The target is small ribosomal subunit protein bS6, from bacteria.

Target sequence: MRAYELVLVLKTSLSESQQKKILDGVKTLLKGVKKIKENVLGQKPLSYPIKKETAGVYIDWSFEMDSIPTDFEKKLLVNDDVLRHLLIRRK

Starting minibinder: GSEALVKIILALLDKKGFPLKNYKLKKGDEISAEDKEYGSIKLRVIDPNDPNNISFEITEFRDKDGNEVDEETKKKTLEKIKKELNQ

Backbone model:
Amino acid sequence: MRAYELVLVLKTSLSESQQKKILDGVKTLLKGVKKIKENVLGQKPLSYPIKKETAGVYIDWSFEMDSIPTDFEKKLLVNDDVLRHLLIRRK
Amino acid sequence: GSEALVKIILALLDKKGFPLKNYKLKKGDEISAEDKEYGSIKLRVIDPNDPNNISFEITEFRDKDGNEVDEETKKKTLEKIKKELNQ
Repeated sequence: MRAYELVLVLKTSLSESQQKKILDGVKTLLKGVKKIKENVLGQKPLSYPIKKETAGVYIDWSFEMDSIPTDFEKKLLVNDDVLRHLLIRRK
Repeated sequence: GSEALVKIILALLDKKGFPLKNYKLKKGDEISAEDKEYGSIKLRVIDPNDPNNISFEITEFRDKDGNEVDEETKKKTLEKIKKELNQ
């Protein structure tokens, strides 16, 4: 069992319903996750544009799992509504 | 080249809200990110005692084709990471 922090940056054009669908999809990729502490940080300007976007909606997830699937970050990468992510694996 | 390195660093570090400072990093924590155009990087925290001068090592750095980048590129990348954190 290890602790993780995941920052997701989503497109600002997404409705709340669309954001929830994206987040539910990401949660499905984390098979076996028991509890996610979600902190919606809100809309923030990006220090560097991504896909012509100059701002993003920042969401922080804290959770514990034995291991993250090896293809998890690659699956985030192909989602056009996820502008950026950062994954921290605690020691 | 160098433009790819800058994009990876900026995507990783987010100058305006440097998220790594917000997470009280500890020695041994591992940070990872992937970029479809430029590849993937993993960092390990070596010395987190000064939040304005956090020391990292690169534990993996691969280009978009999955090839490990050379040591000179890794050194240049770490220098840019350190420079961005101290601005």

All structures and outcomes here are computed predictions, and no binding has been measured.

## Step 1: Y23F

Y23F removes the hydroxyl from binder Tyr23, a loop residue that rests on target Glu5, Val7 and Ile88 and hydrogen bonds to Asp60, with its backbone bonded to Arg90. Predicted binding is about the same, so the starting design remains the running best. Phenylalanine loses the Asp60 bond, keeps the other contacts and adds target Leu86, which suggests that the hydroxyl contributes little.

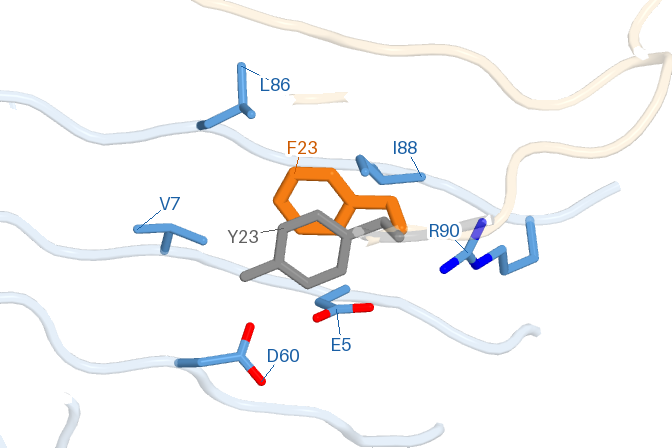
Y23F, with the old side chain gray, the new one orange, and target residues including Glu5, Val7, Asp60 and Ile88 blue. Each close-up shows one of several predicted models, with close polar atoms joined by dashes; the description keeps to bonds found in a majority of the models.

## Step 2: Y23R

Y23R replaces the same ring, beside target Glu5 and Ile88, with a long, positively charged side chain. The variant scores level with the running best and is set aside. Arginine gives up target Val7 and Asp60 but stays on Ile88 and forms a salt bridge with Glu5, which may make up for the lost ring.

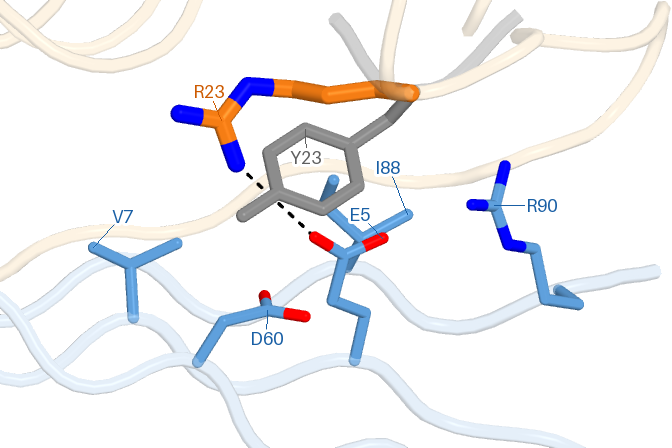
Y23R among target Glu5, Val7, Asp60, Ile88 and Arg90.

## Step 3: D14S

In the binder's first helix, Asp14 hydrogen bonds to target Ser47 and Tyr58 and pairs with the charge of Arg84. D14S shortens and neutralizes it. Predicted binding hardly moves, and the edit is not kept. Serine has no stable partner, but binder Ile8 now meets target Tyr48 and binder Leu12 meets target Arg84, so packing may substitute for the polar bonds.

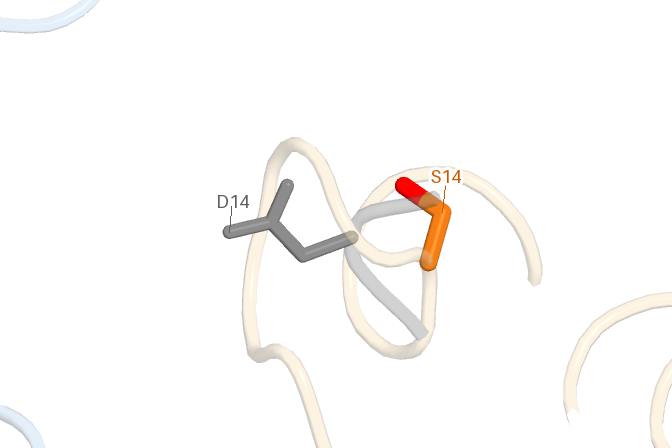
D14S, with the old binder overlaid on the new pose and no target residue near enough to draw.

## Step 4: D14T

D14T puts a small, branched residue in place of the aspartate that engages target Ser47, Tyr58 and Arg84. The result is another tie, leaving the running best unchanged. Threonine also makes no lasting contact, and binder Ile8 and Leu12 pack as they do with serine. The polar network around Asp14 appears replaceable.

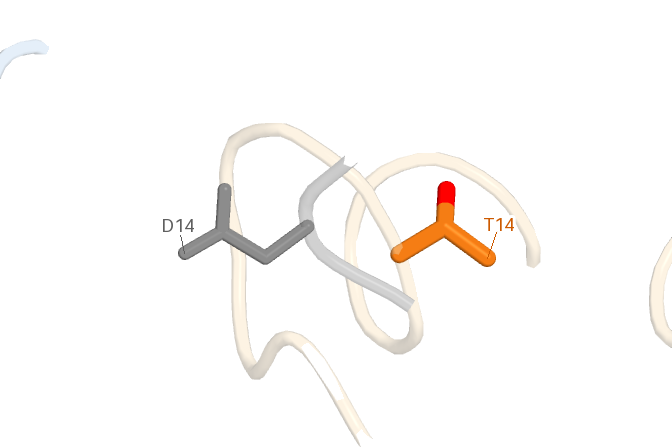
D14T, with the old binder superposed on the new pose and no target residue within drawing range.

## Step 5: D29Q

Binder Asp29, in the first strand, forms a salt bridge with target Arg90 and a hydrogen bond to the backbone of target Lys91. D29Q makes it neutral and longer. Predicted binding is far weaker, and aspartate stays. Glutamine only grazes target Ile88 and Arg89, and the binder changes position. The carboxylate probably anchors this end of the strand, although both charge and length differ here.

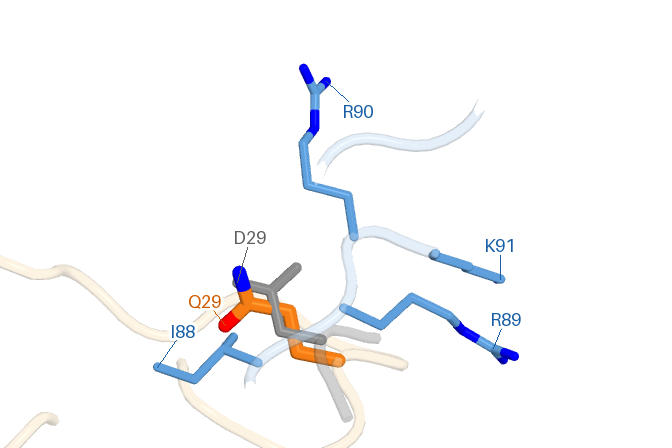
D29Q beside target Ile88, Arg89, Arg90 and Lys91.

## Step 6: P19W/E30Y/S32K

P19W/E30Y/S32K alters a loop proline with no regular target contact and two residues of the first strand. Binder Glu30 holds target Arg89 by backbone pairing and a salt bridge, while binder Ser32 pairs with the backbone of target Leu87 and hydrogen bonds to Glu73. The combination scores far below the running best and is dropped.

The new contacts look reasonable: Trp19 touches target Val7, Tyr30 lies against target Arg89, Lys32 forms a salt bridge with target Glu73, and both backbone pairings survive. The pose moves and the Arg89 salt bridge is lost, but no single edit can be blamed.

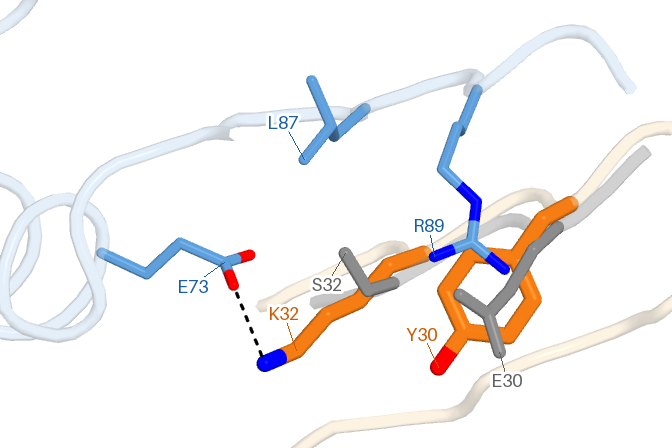
S32K and E30Y with target Glu73, Leu87 and Arg89.

## Step 7: K7L/K15P/E34Y

K7L/K15P/E34Y changes two lysines in the first helix and a strand glutamate. Binder Lys7 leans on target Tyr48, the backbone of Lys15 bonds to target Ser47, and Glu34 sits against target Glu73 and Leu77. There is no real change in predicted binding, so none is carried forward. Leu7 keeps the Tyr48 contact, Pro15 lets go of the target, and Tyr34 adds target His85. Gains and losses may cancel.

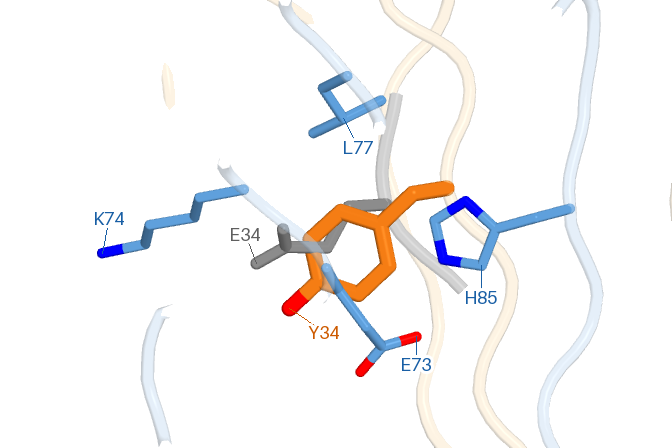
E34Y near target Glu73, Lys74, Leu77 and His85.

## Step 8: I31L/S32W/D35Q

I31L/S32W/D35Q lies wholly in the binder's first strand, where Ile31 touches target Leu86, Ser32 bonds to target Glu73 and Leu87, and Asp35 just brushes target Leu77. It scores on a par with the running best, which stands. In an altered pose, Leu31 spans target Leu86 and Ile88, Trp32 covers target Glu73 with its backbone pairing intact, and Gln35 hydrogen bonds to target Glu73 and His85. Lost helix contacts, including binder Lys7 on target Tyr48, may offset these gains.

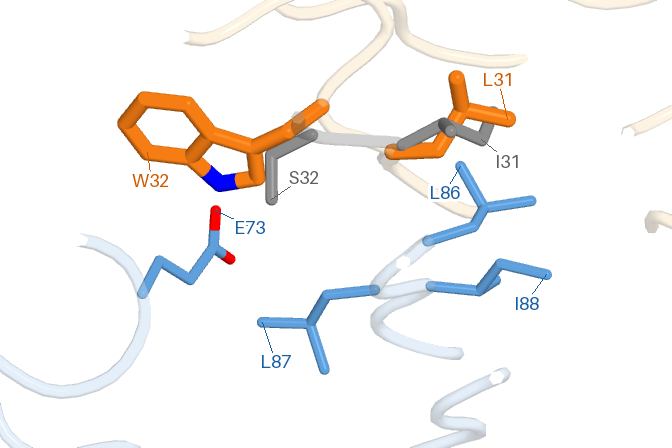
S32W and I31L against target Glu73, Leu86, Leu87 and Ile88.

## Step 9: A11Q

A11Q lengthens binder Ala11, a first-helix residue whose backbone bonds to target Arg84. Predicted binding is essentially unchanged, and alanine is retained. The binder repositions, with glutamine lying on target Leu46 and hydrogen bonding to Ser47 and the Pro45 backbone. This helix seems able to sit in several comparable ways.

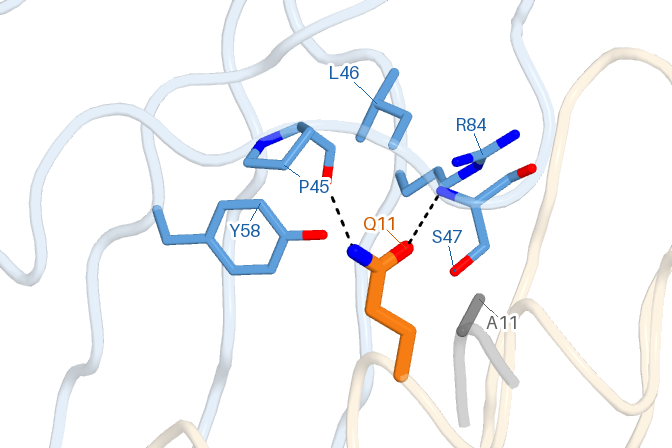
A11Q with target Pro45, Leu46, Ser47, Tyr58 and Arg84, the old binder overlaid on the new pose.

## Step 10: K7V/D14M/I31S

K7V/D14M/I31S affects both helix and strand. Binder Lys7 contacts target Tyr48, Asp14 engages target Ser47, Tyr58 and Arg84, and Ile31 rests on target Leu86. The variant falls far below the running best and is discarded. Its placement is too uncertain for contacts to explain the result. Serine would offer Leu86 much less hydrophobic surface, but that cause is only a guess.

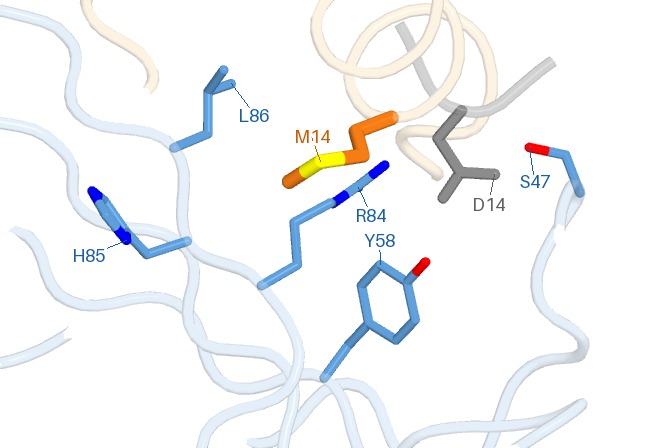
D14M with target Ser47, Tyr58, Arg84, His85 and Leu86, the variant laid onto the earlier design's pose.

## Step 11: Y23R/E34W/K74V

Y23R/E34W/K74V replaces the binder tyrosine beside target Glu5, the glutamate against target Glu73 and Leu77, and a second-helix lysine with no stable target contact. Predicted binding stays about where it was, and the edits are not adopted. Arg23 again pairs with target Glu5. Trp34 lies across target Leu77, Arg84 and His85 and makes a backbone bond with His85, while Val74 finds no partner. The first helix trades contacts too, perhaps masking any benefit.

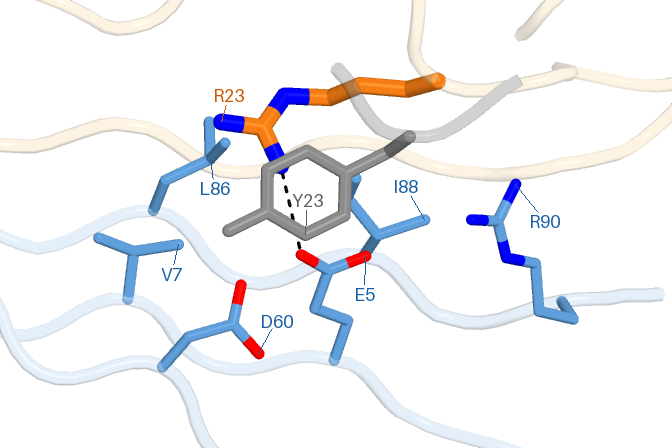
Y23R with target Glu5, Val7, Asp60, Leu86, Ile88 and Arg90.

## Step 12: S32F

S32F puts an aromatic ring on the binder's first strand, where serine hydrogen bonds to target Glu73 and pairs with the Leu87 backbone. Predicted binding is stronger, and this becomes the running best.

Phe32 keeps the backbone pairing and packs against target Glu73, Leu87 and Arg89. The pose adjusts, bringing binder Lys15 onto target Tyr48 and binder Lys16 onto target Arg84. Glutamate and arginine have nonpolar stems, and covering these together with Leu87 may be worth more than the serine's hydrogen bond. Lysine and tryptophan bring no gain here in steps 6 and 8, but both pack only against Glu73, and both come with other edits.

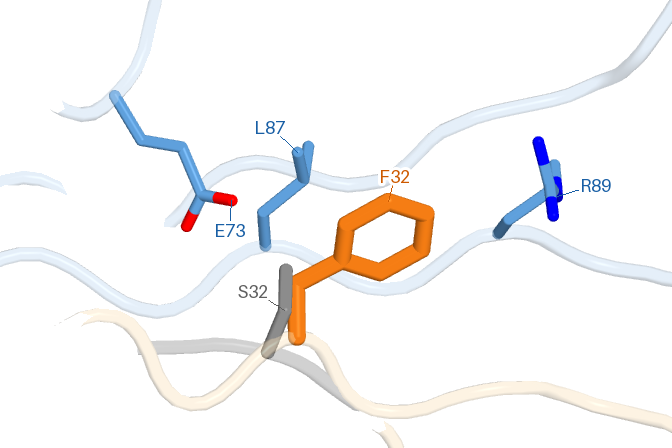
S32F among target Glu73, Leu87 and Arg89.

## Step 13: K16L/F32I/E34Q

K16L/F32I/E34Q builds on the S32F design. Binder Lys16, in the first helix, lies against target Arg84 and bonds to it through its backbone. Phe32 covers target Glu73, Leu87 and Arg89, and Glu34 touches target Leu77 while sitting close to the like charge of Glu73. The variant scores above the running best, and all three edits are carried forward.

Leu16 keeps the Arg84 contacts and adds a backbone bond to target Tyr58, while Ile32 still covers target Glu73 and Leu87. Gln34 hydrogen bonds to the backbone of target Glu73, touches Leu77 and His85, and extends the strand pairing to His85. Binder Asp35 also gains a salt bridge with target Arg84. Relief of charge repulsion is a plausible contributor, though the edits cannot be separated.

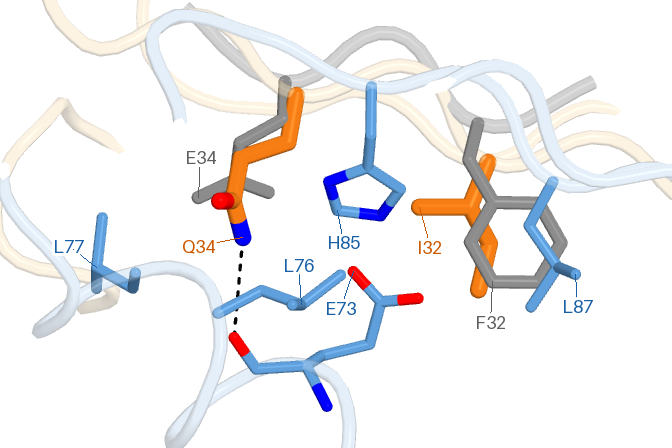
E34Q and F32I with target Glu73, Leu76, Leu77, His85 and Leu87, the old binder overlaid on the new pose.

## Step 14: F18Y

Binder Phe18, in a loop, now nestles among target Val7, Val9, Tyr58, Arg84, His85 and Leu86. F18Y adds a hydroxyl to its ring. Predicted binding is weaker, so phenylalanine stays. Tyrosine bonds to the backbone of target His85 but loses Val9 and Tyr58. Accommodating a polar tip probably draws the ring away from part of this largely hydrophobic site.

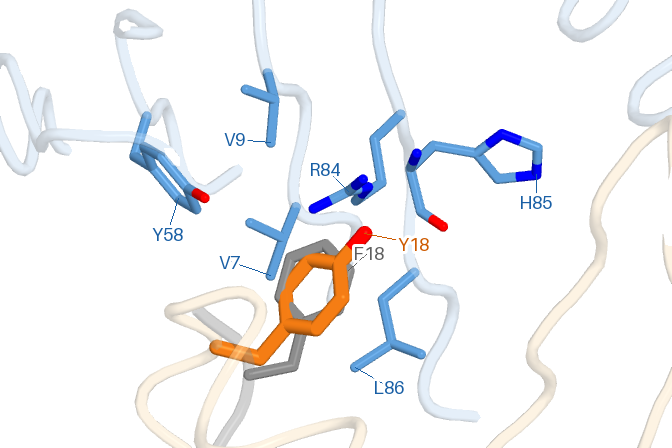
F18Y surrounded by target Val7, Val9, Tyr58, Arg84, His85 and Leu86.

## Step 15: F18W/K24H/I32V

F18W/K24H/I32V enlarges the ring in that site, replaces a binder loop lysine whose backbone bonds to target Arg90, and trims the isoleucine lying on target Glu73 and Leu87. This scores far below the running best and is not kept. Trp18 has no settled contact, His24 scarcely reaches Arg90, and Val32 retains only its backbone pairing. Tryptophan may be too large for the site, but the other edits could share the cost.

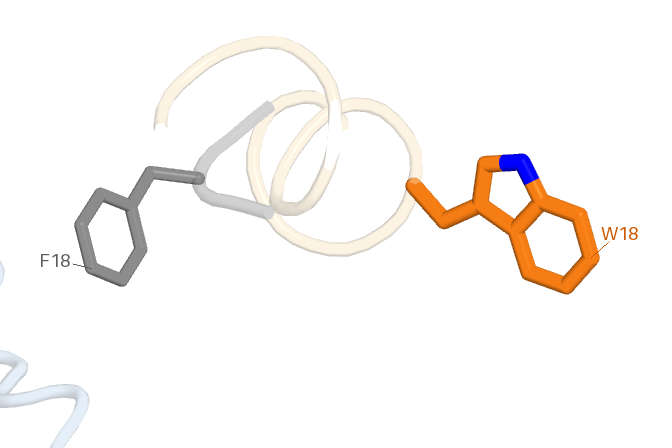
F18W, with the old binder laid onto the new pose and no target residue close enough to show.

## Step 16: Y23R

Y23R returns in the current background, where binder Tyr23 rests on target Glu5, Val7, Leu86 and Ile88. Predicted binding is much the same, and tyrosine is retained. Arginine loses Val7 but keeps Leu86 and Ile88 and forms the Glu5 salt bridge. Its long stem and charged tip together seem to match the ring.

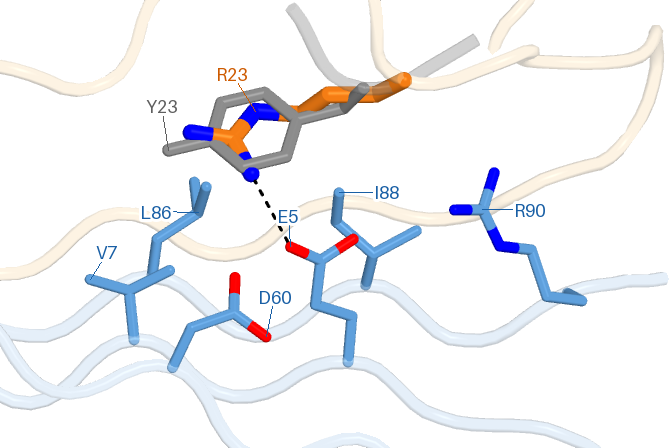
Y23R beside target Glu5, Val7, Asp60, Leu86, Ile88 and Arg90.

## Step 17: Y23S

Y23S swaps the binder ring spanning target Glu5, Val7, Leu86 and Ile88 for a short polar side chain. Predicted binding is far weaker, and the edit is rejected. Serine makes only glancing contact with target Ile88 and Arg90. Other packing loosens as well: binder Phe18 leaves target Tyr58, Leu25 leaves target Ile88, and Ile31 leaves target Leu86. Since phenylalanine and arginine are both tolerated, this position probably needs enough reach to cover the target's sheet.

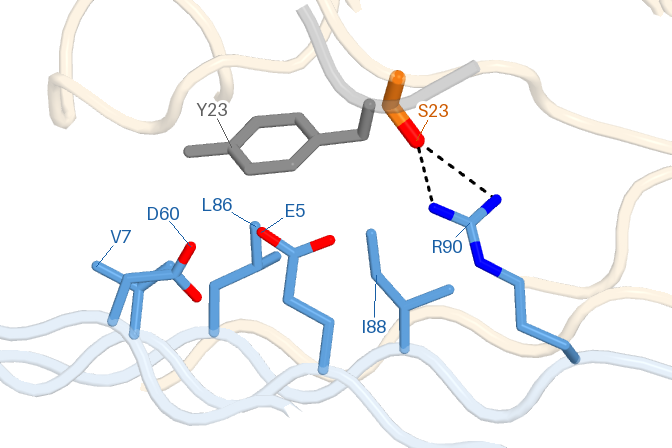
Y23S with target Glu5, Val7, Asp60, Leu86, Ile88 and Arg90.

## The final design

The overall best is the design from step 13, which differs from the start by K16L/S32I/E34Q. Its predicted binding is far stronger than that of the starting design, and its interface is modelled with confidence.

Final sequence: GSEALVKIILALLDKLGFPLKNYKLKKGDEIIAQDKEYGSIKLRVIDPNDPNNISFEITEFRDKDGNEVDEETKKKTLEKIKKELNQ

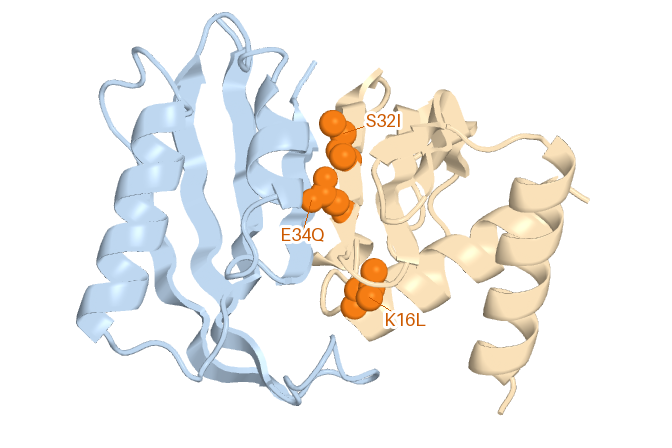
The whole final complex, with the target pale blue, the binder pale orange and the side chains that differ from the start as orange spheres.

## What this target wants

The predictions favor a binder strand that pairs with the backbone of target His85, Leu87 and Arg89. At one end they favor aspartate at binder position 29, beside target Arg90 and Lys91. In the middle they favor a substantial hydrophobic residue at position 32, phenylalanine or isoleucine, over target Glu73 and Leu87. The best design also has neutral glutamine at 34 near target Glu73 and leucine at 16 against target Arg84, although those edits are supported only as part of a group.

Over the target's hydrophobic surface around Val7, Val9, Leu86 and Ile88, the predictions favor phenylalanine at binder position 18 and a large side chain at 23, where tyrosine, phenylalanine and arginine all serve. The first helix is more forgiving, at least for glutamine at 11 and serine or threonine at 14.

The clearest changes to avoid are glutamine at binder position 29, serine at 23 and an added hydroxyl at 18. Tryptophan at 18, serine at 31 and valine at 32 are also suspect, but each appears only alongside other edits.